# Side-chain preferences at an antibody interface with a YlbF family regulator

A lone glycine, with no side chain to cover its stretch of helix, lies among the methionines, amides and charged residues of the site examined here. The target is a YlbF family regulator from Bacillota, and the binder is an antibody Fv.

Target sequence: MDLVSKARELGIEISKSDKFIEYKNLYNQVYKDEKNKEMIDDFRKKVVDYQLNYANKGKESEEELKKLENLQNIMMMNQDLGKFLIAETNFSIELKDIYEAIEKELELE

Starting design: VH: QITLKESGPTLVKPTQTLTLTCTFSGFSLGTDNTYISWIRQPPGKALEWLALIYNQDYGLFNPSLKSRLTVTKDTSKNQVVLTMTNMDPVDTATYYCARVNGFMTIDYWGQGTLVTVSS VL: DIQMTQSPSSLSTSVGDRVTITCRASQGIKNYLAWYQQKPGKAPKLLIYEASNEQSGVASRFSGSGSGTDFTFTISSLQPEDVATYFCQQDQLAPWTFGQGTKLEIK

This is the structural model for those sequences.
Amino acid sequence: MDLVSKARELGIEISKSDKFIEYKNLYNQVYKDEKNKEMIDDFRKKVVDYQLNYANKGKESEEELKKLENLQNIMMMNQDLGKFLIAETNFSIELKDIYEAIEKELELE
Amino acid sequence: QITLKESGPTLVKPTQTLTLTCTFSGFSLGTDNTYISWIRQPPGKALEWLALIYNQDYGLFNPSLKSRLTVTKDTSKNQVVLTMTNMDPVDTATYYCARVNGFMTIDYWGQGTLVTVSS
Amino acid sequence: DIQMTQSPSSLSTSVGDRVTITCRASQGIKNYLAWYQQKPGKAPKLLIYEASNEQSGVASRFSGSGSGTDFTFTISSLQPEDVATYFCQQDQLAPWTFGQGTKLEIK
């Protein structure tokens, strides 16, 4: 079995995980509502912008972090948005763990 | 066995700060999809939601009380602490901590502690 | 804030009777509605979540229905141990809010 076929098998197993199933269901529910979609997309963009302009450069901005925190709080007040954000985080942690397991097998020694 | 227990003073004078500790067992806040909420019930009145604590050192608060509420957590001790400033006799209530599951539903409640605010 | 209004505020009925309690939200809350039982001197106990799902370990005589703004809680056949106050709670939008409760008694 080639590497792409093994990667597809891994993808199938990930798609069966509780965290992915919950993320997928909540994603489909949230993105049907244009206001919810716009809020989530705007939040994601602002997080990426902060990463690029501050965190990746070893910098911090209390003002900008407070703005992100306030936006996250507003979204968490709505259960549809809050559940989705939590599910996204949980699935992202699962993927990070999977990538770390792969990286351990790629050590150059 | 999931349990939660509120501890702290039962009598507080007006203007003082209330500090309540929720000690819980049978689950961990570091585990997926489990959170703590604070709720109070004035004698003979409806329950009032105070806060939800998730993933961080700050919580989501009832906007009517936000300026008076602070939460902190110590996941290593299975404790969450609620602080409420400038207490007034109208804040007399039974205070509960409760578990919130991944469906954002309050599924287990502590026994509650009555806090009386009077001179 | 979303106001939750329960009806009736109190109810006295006989063992074996069917009990119906209603809860109305001041705006749409989809199915984000829970029902609790609180016995005197005790903490609340979750019975129904997401309007119609029975919590694990809860007797099958308890049920819920509804969506949007109008919700119904039913005890199909009242038992002596069901003497309590029952209240609804919405969790669609913080602040989460509770109904004022329905005190149920057996005559």
């Amino acid at each position: 079995m080639d590497l792409v076929s093994k990667a597809r098998e891994l993808g199938i197993e990930i798609s069966k995980s509780d965290k992915f199933i919950e993320y997928k269901n909540l994603y489909n529910q949230v993105y049907k509502d244009e206001k919810n979609k716009e809020m989530i997309d705007d939040f994601r963009k602002k997080v990426v912008d902060y990463q690029l302009n501050y965190a990746n450069k070893g910098k911090e901005s209390e003002e900008e972090l407070k703005k992100l925190e306030n936006l996250q709080n507003i979204m968490m007040m709505n259960q549809d948005l809050g559940k989705f954000l939590i599910a996204e985080t949980n699935f992202s942690i699962e993927l990070k763990d999977i990538y770390e397991a792969i990286e351990k097998e790629l050590e150059l020694e | 066995q999931i349990t939660l227990k509120e501890s702290g003073p039962t009598l507080v004078k007006p203007t003082q700060t209330l500090t309540l500790t929720c000690t819980f067992s049978g689950f961990s806040l570091g585990t997926d999809n489990t959170y703590i909420s604070w709720i109070r019930q004035p004698p003979g009145k409806a329950l009032e939601w105070l806060a939800l604590i998730y993933n961080q050192d700050y919580g989501l608060f009832n906007p009517s009380l936000k300026s008076r509420l602070t939460v902190t957590k110590d996941t290593s001790k299975n404790q969450v602490v609620l602080t409420m400033t400038n207490m007034d006799p109208v804040d007399t209530a039974t205070y509960y901590c409760a578990r919130v599951n991944g469906f954002m539903t309050i599924d287990y409640w502590g026994q509650g502690t009555l806090v009386t605010v009077s001179s | 804030d979303i106001q939750m209004t329960q009806s009736p505020s109190s109810l006295s009925t006989s063992v074996g009777d069917r009990v119906t309690i209603t809860c109305r939200a001041s705006q749409g809350i989809k199915n984000y509605l829970a029902w609790y039982q609180q016995k005197p001197g005790k903490a609340p106990k979750l019975l129904i979540y997401e309007a119609s799902n029975e919590q694990s370990g809860v007797a099958s005589r308890f049920s819920g229905s509804g969506s949007g703004t109008d919700f119904t809680f039913t005890i199909s056949s009242l038992q002596p141990e069901d003497v309590a106050t029952y209240f609804c709670q919405q969790d669609q939008l913080a602040p989460w809010t509770f109904g004022q409760g329905t005190k149920l008694e057996i005559k």

All structures and binding effects come from computed models of the complex, not from measurement. Residues are numbered sequentially along each chain rather than by an antibody convention. Each mutant is built on the running best, initially the starting design, and compared with it.

## 1. Heavy-chain Q56E

In the prediction, the heavy-chain Q56E mutant looks like neither a better nor a worse binder than the starting design. The mutation replaces an amide in CDR-H2 with a carboxylate of similar size. Neither design can be placed reliably on the target, so there are no contacts to interpret, and glutamine stays.

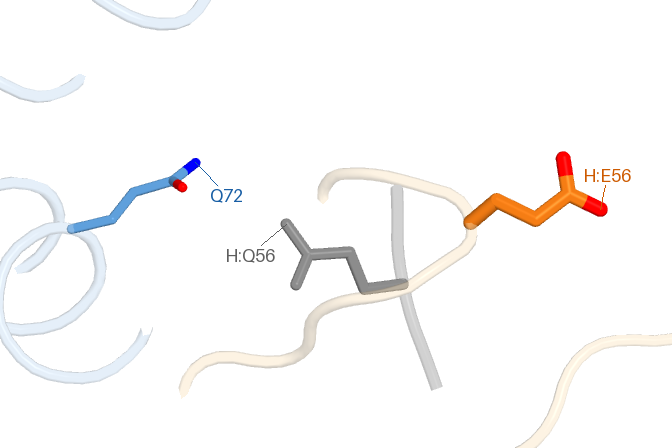
Heavy-chain Q56E is shown near target Q72, with the old side chain in gray, the new one in orange and the target residue in blue. These views use one predicted model apiece and draw its polar contacts as dashes; the description keeps to bonds found in a majority of the models.

## 2. Heavy-chain M104W

When heavy-chain M104W is introduced, predicted binding improves greatly. The antibody, previously without a dependable placement, now sets this CDR-H3 tryptophan against target M76, Q79, G82, K83 and I86. Target G82 probably leaves a hollow among its larger neighbours, which a broad, rigid indole can cover better than a slender, flexible methionine. This mutant becomes the running best.

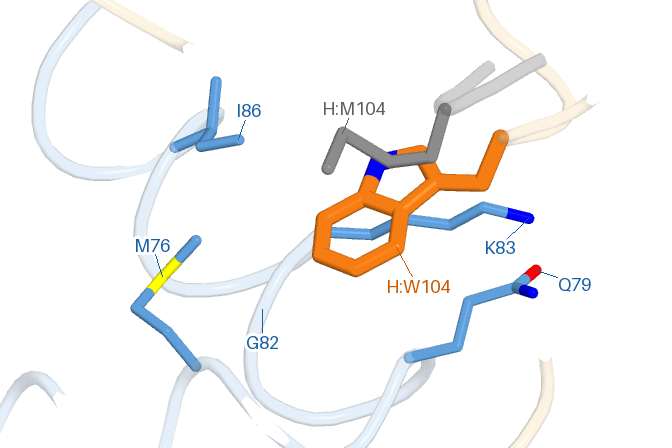
Heavy-chain M104W is shown with target M76, Q79, G82, K83 and I86.

## 3. Light-chain E54L

With light-chain E54L swapped in, the antibody is expected to bind much like the running best. Neither glutamate nor leucine makes a consistent target contact from this CDR-L2 position, which may explain why losing the charge matters so little. The mutation is not kept.

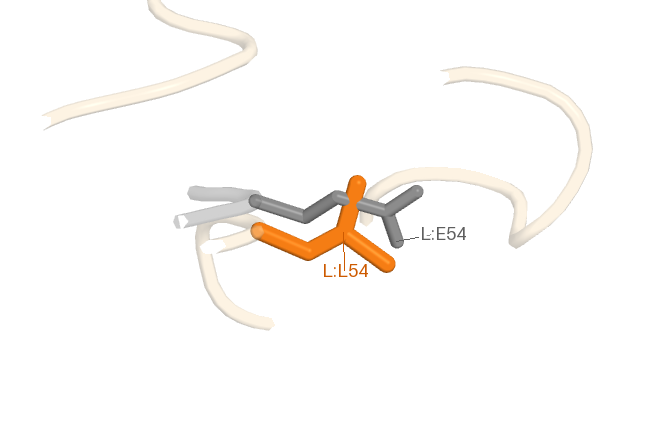
Light-chain E54L is shown with no target residue near enough to draw.

## 4. Light-chain L93Q

Modelled binding under light-chain L93Q is preserved. The CDR-L3 leucine rests against target M77 and N78, whereas glutamine only grazes them. Close hydrophobic packing here therefore seems to contribute little. The running best retains leucine.

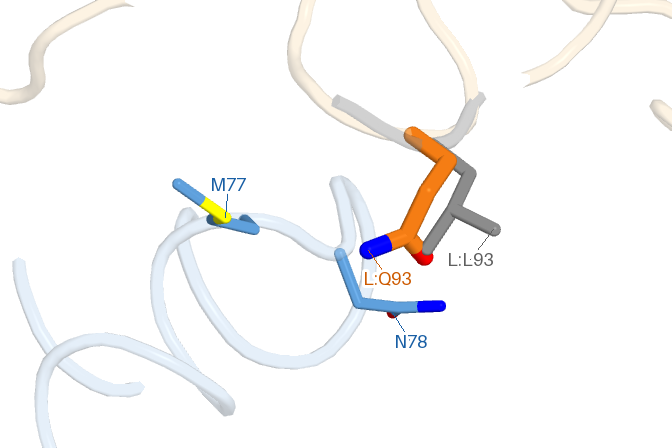
Light-chain L93Q is shown beside target M77 and N78.

## 5. Heavy-chain Y54F

After heavy-chain Y54F, computed binding improves. The CDR-H2 ring lies against target M76 and I86 with or without its hydroxyl. Nearby, heavy-chain Y58 gains packing against target N73 and M76 and a hydrogen bond to the asparagine, while heavy-chain P63 loses contact with target M77.

A wholly nonpolar ring may suit the methionine and isoleucine better, although the benefit could also come from the adjustment around it. The mutation is carried forward alongside heavy-chain M104W.

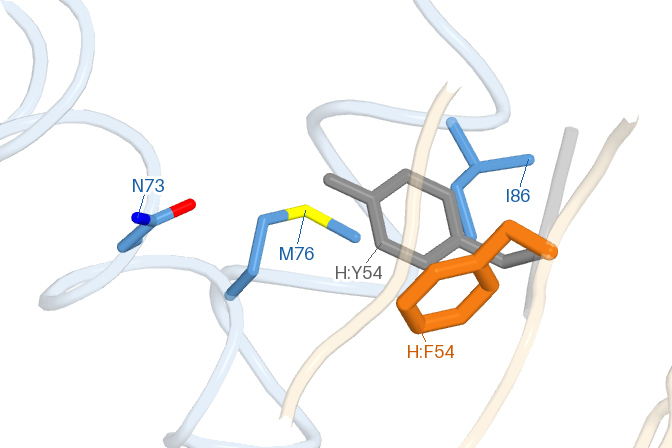
Heavy-chain Y54F is shown with target N73, M76 and I86.

## 6. Heavy-chain W104G

According to the prediction, heavy-chain W104G makes the antibody far worse at holding the target. In the running best, the tryptophan covers target M76, Q79, G82 and K83; with glycine, no reliable binding arrangement emerges. Removing the side chain, and perhaps loosening the loop, appears to deprive the interface of an anchor. Tryptophan stays.

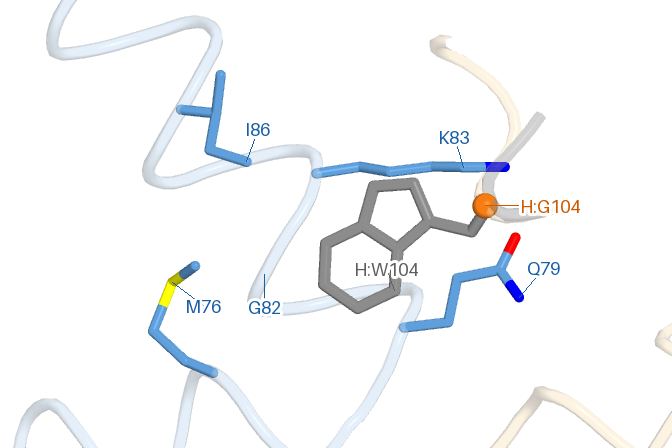
Heavy-chain W104G is overlaid on the earlier design's pose, with target M76, Q79, G82, K83 and I86.

## 7. Heavy-chain G59K and F103N

The mutant with heavy-chain G59K and F103N looks like a better binder than the running best in the model. The new lysine brushes target N73, where glycine has no consistent contact. The new asparagine, like the phenylalanine it replaces, only skims target Q79 and K83.

The clearer changes lie elsewhere. Heavy-chain N33 and Q56 gain hydrogen bonds to target N90, and the glutamine also settles against target T89, while heavy-chain Y58 gives up its hydrogen bond and packing with target N73. The benefit may thus be indirect, and it cannot be assigned to either mutation alone. Both enter the running best.

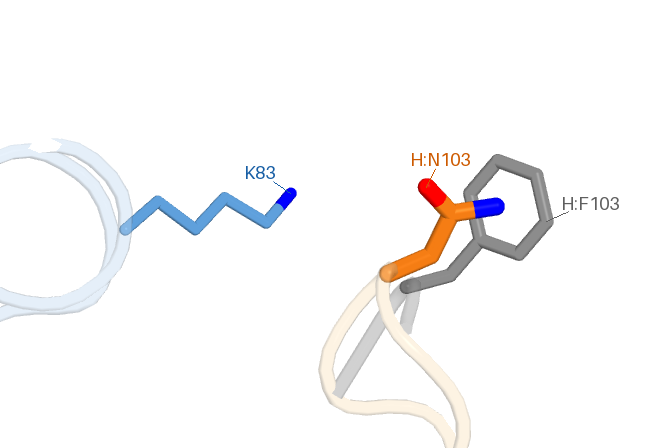
Heavy-chain F103N is shown beside target K83.

## 8. Heavy-chain W104L

When heavy-chain W104L is introduced, predicted binding declines sharply. Leucine still meets target Q79 and K83 but lacks the tryptophan's contacts with M76, G82 and I86. Heavy-chain Y58 also leaves target I86, and light-chain D91 loses its hydrogen bonds to target Q79, although the backbone of heavy-chain N103 now bonds to that glutamine. Hydrophobicity without the indole's reach seems insufficient, and the mutant is set aside.

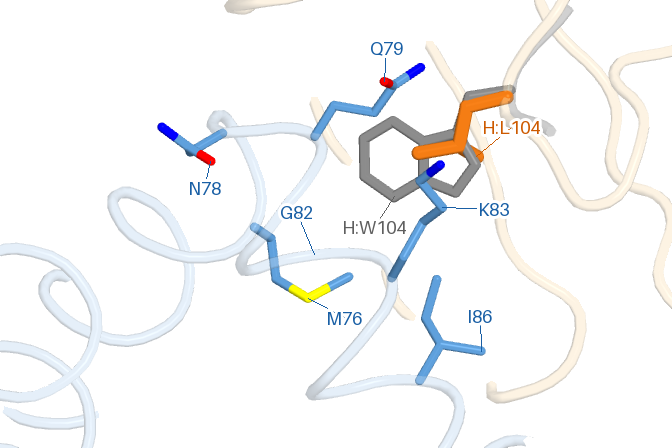
Heavy-chain W104L is shown with target M76, N78, Q79, G82, K83 and I86.

## 9. Heavy-chain D32E

With heavy-chain D32E in place, the antibody ends up with about the same predicted binding as the running best. The CDR-H1 aspartate forms a salt bridge with target K19, while the longer glutamate has the same charge but finds no regular partner. The bridge appears dispensable, as ion pairs competing with water often are. Aspartate is retained.

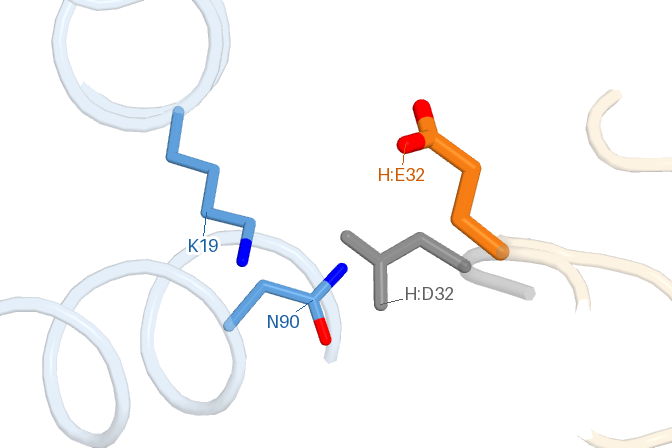
Heavy-chain D32E is shown with target K19 and N90.

## 10. Heavy-chain W104R

Computed binding under heavy-chain W104R is severely impaired. The antibody sits differently on the target, with arginine against M77 instead of the M76, Q79, G82, K83 and I86 patch that tryptophan covers. Arginine is large but also flexible and positively charged, plausibly a poor match for a partly nonpolar surface bordered by lysine. The running best is unchanged.

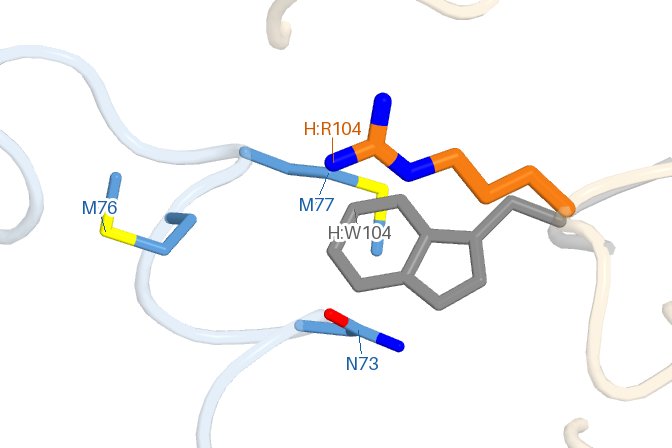
Heavy-chain W104R is shown with target N73, M76 and M77, the old binder being superimposed on the new pose.

## 11. Light-chain D91S and L93M

After light-chain D91S and L93M, modelled binding remains comparable. Serine reproduces the aspartate's backbone and side-chain hydrogen bonds to target Q79, and methionine takes over the leucine's packing against target M77 and N78. Each replacement seems to do its predecessor's job, and neither is adopted.

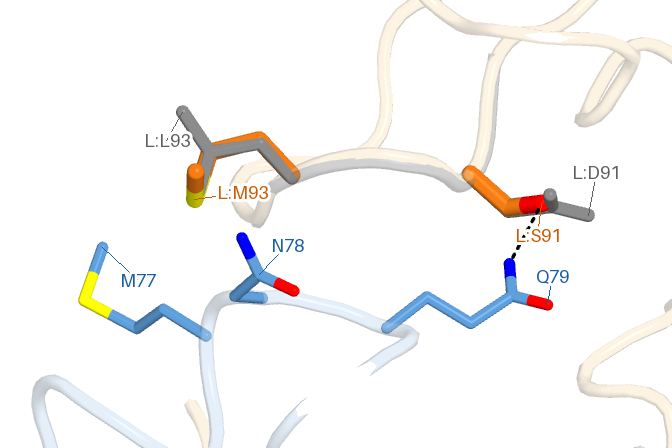
Light-chain L93M and D91S are shown with target M77, N78 and Q79.

## 12. Heavy-chain F54I and light-chain A94W

Heavy-chain F54I and light-chain A94W together are predicted to make the antibody much worse at holding the target. In the running best, the phenylalanine contacts target M76 and I86, while the alanine sits against target M77 and shares a backbone hydrogen bond with it. The mutant has no trustworthy placement. Loss of the flat ring, crowding by the new indole, or both could be responsible, and neither mutation is kept.

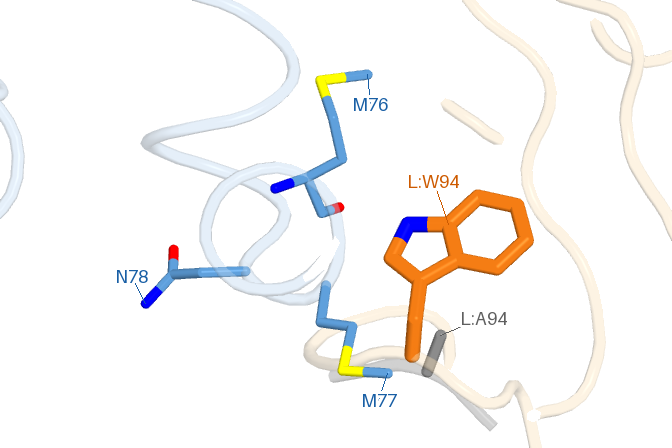
Light-chain A94W is shown with target M76, M77 and N78.

## 13. Light-chain D91L

The light-chain D91L mutant looks, by prediction, like neither a stronger nor a weaker binder than the running best. Leucine cannot make the aspartate's side-chain hydrogen bond to target Q79, but the bond from its backbone persists. Together with the serine mutant, this suggests that the position needs neither charge nor a polar side chain. Aspartate remains.

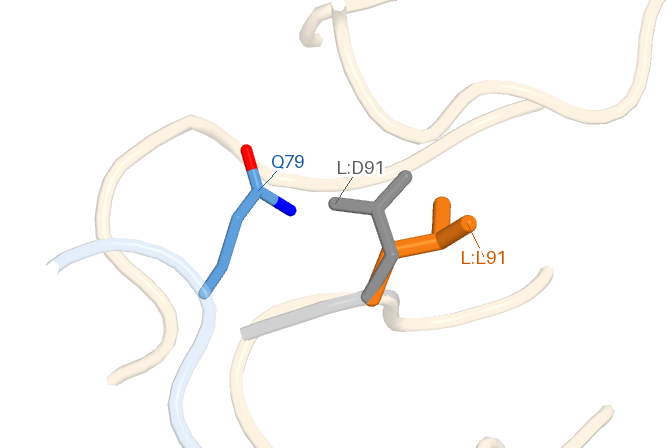
Light-chain D91L is shown beside target Q79.

## 14. Heavy-chain L60Y and W104Y

When heavy-chain L60Y and W104Y are introduced, computed binding falls steeply. Heavy-chain Y60 keeps the leucine's contact with target M77 but not with M76. Heavy-chain Y104 meets target Q79 and K83 and hydrogen-bonds to the backbone of M76, yet lacks the indole's packing against M76, G82 and I86.

Heavy-chain Y58 also trades its packing against target M76 and I86 for a hydrogen bond to Q72, and heavy-chain Q56 loses its bond to target N90. The new polar contacts apparently cannot repay the lost nonpolar ones, though each mutation's share is unknown. The pair is not carried forward.

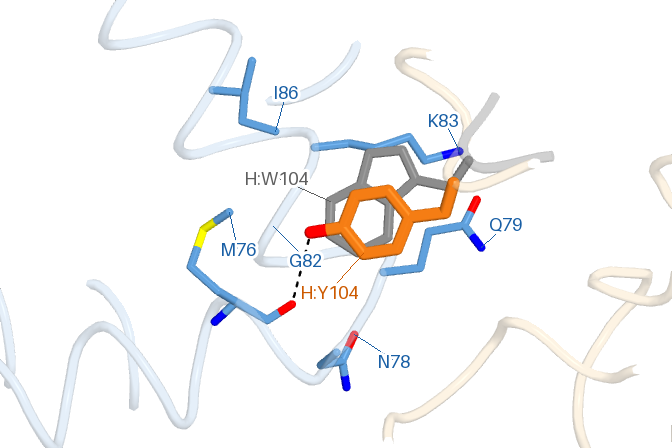
Heavy-chain W104Y is shown with target M76, N78, Q79, G82, K83 and I86.

## 15. Light-chain A94Y

Swapping in light-chain A94Y gives a much weaker predicted binder. Tyrosine retains the alanine's packing and backbone hydrogen bond with target M77, so the local contacts do not explain the result.

Farther away, heavy-chain N33 loses its hydrogen bond to target N90, and target T89 loses its packing with heavy-chain Q56 and its bond to heavy-chain Y58. New hydrogen bonds join heavy-chain Y58 to target Q72 and the backbone of heavy-chain N103 to target K83. The bulkier residue may shift how the whole antibody is seated. Alanine stays.

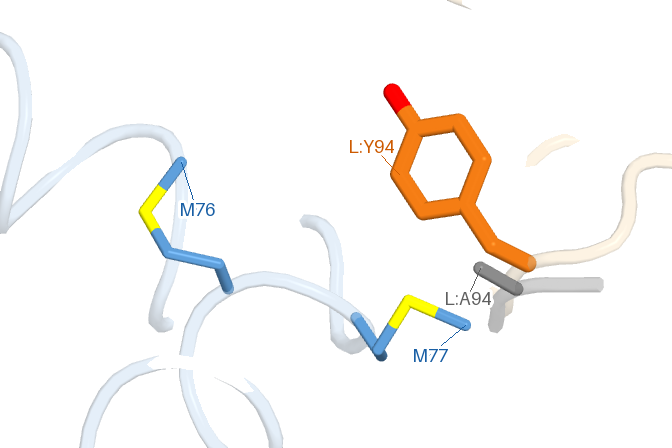
Light-chain A94Y is shown with target M76 and M77.

## 16. Light-chain L93M

Predicted binding under light-chain L93M alone is preserved. Methionine lies against target M77 and N78 just as leucine does, consistent with a tolerant position that also accepts glutamine. The running best keeps leucine.

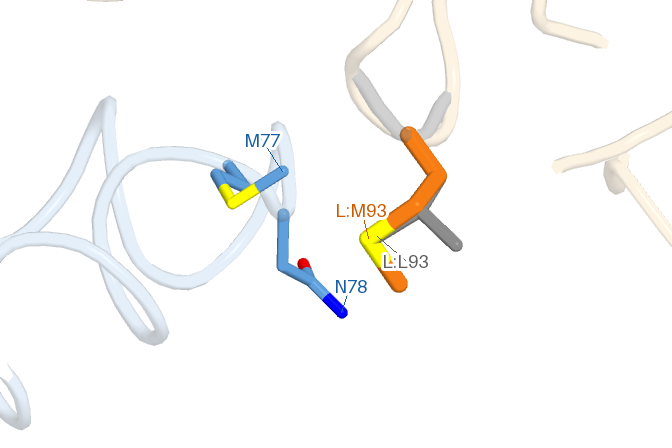
Light-chain L93M is shown beside target M77 and N78.

## The resulting design and what the predictions favor

The best design overall carries heavy-chain Y54F, G59K, F103N and M104W, with the light chain unchanged. Its interface is modelled with confidence, and it is predicted to bind far better than the starting design.

Final design: VH: QITLKESGPTLVKPTQTLTLTCTFSGFSLGTDNTYISWIRQPPGKALEWLALIFNQDYKLFNPSLKSRLTVTKDTSKNQVVLTMTNMDPVDTATYYCARVNGNWTIDYWGQGTLVTVSS VL: DIQMTQSPSSLSTSVGDRVTITCRASQGIKNYLAWYQQKPGKAPKLLIYEASNEQSGVASRFSGSGSGTDFTFTISSLQPEDVATYFCQQDQLAPWTFGQGTKLEIK

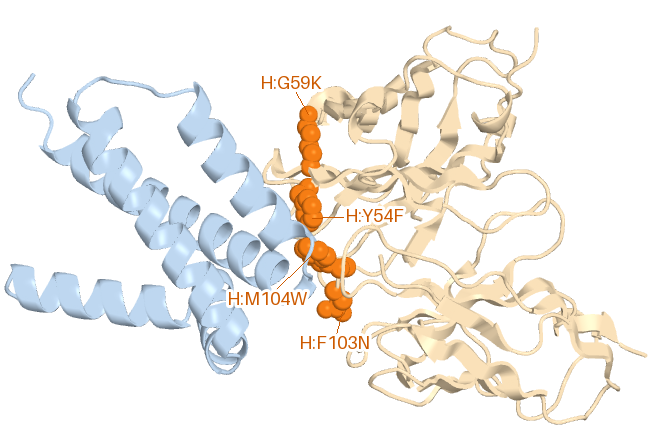
The whole final complex is shown with the target in pale blue, the binder in pale orange and the side chains that differ from the start as orange spheres.

Above all, the predictions favor tryptophan at heavy-chain position 104, spanning target G82 and the surrounding M76, Q79, K83 and I86. Beside it they prefer phenylalanine to tyrosine at heavy-chain position 54. Heavy-chain Y58 and L60 extend this cover over the nonpolar surface of target M76, M77 and I86. Heavy-chain K59 and N103 are favored as a pair, accompanied by hydrogen bonds from heavy-chain N33 and Q56 to target N90.

The light chain appears to work largely through its backbone, with positions 91 and 92 bonding to target Q79 and position 94 to target M77. Light-chain K30 and Y32 also engage target D80, though no mutant tests them. The substitutions tried at light-chain positions 54, 91 and 93 and heavy-chain position 32 make little predicted difference.

The changes to avoid, on this evidence, are a bulky aromatic in place of the small light-chain A94 and a smaller, more flexible or positively charged residue in place of heavy-chain W104.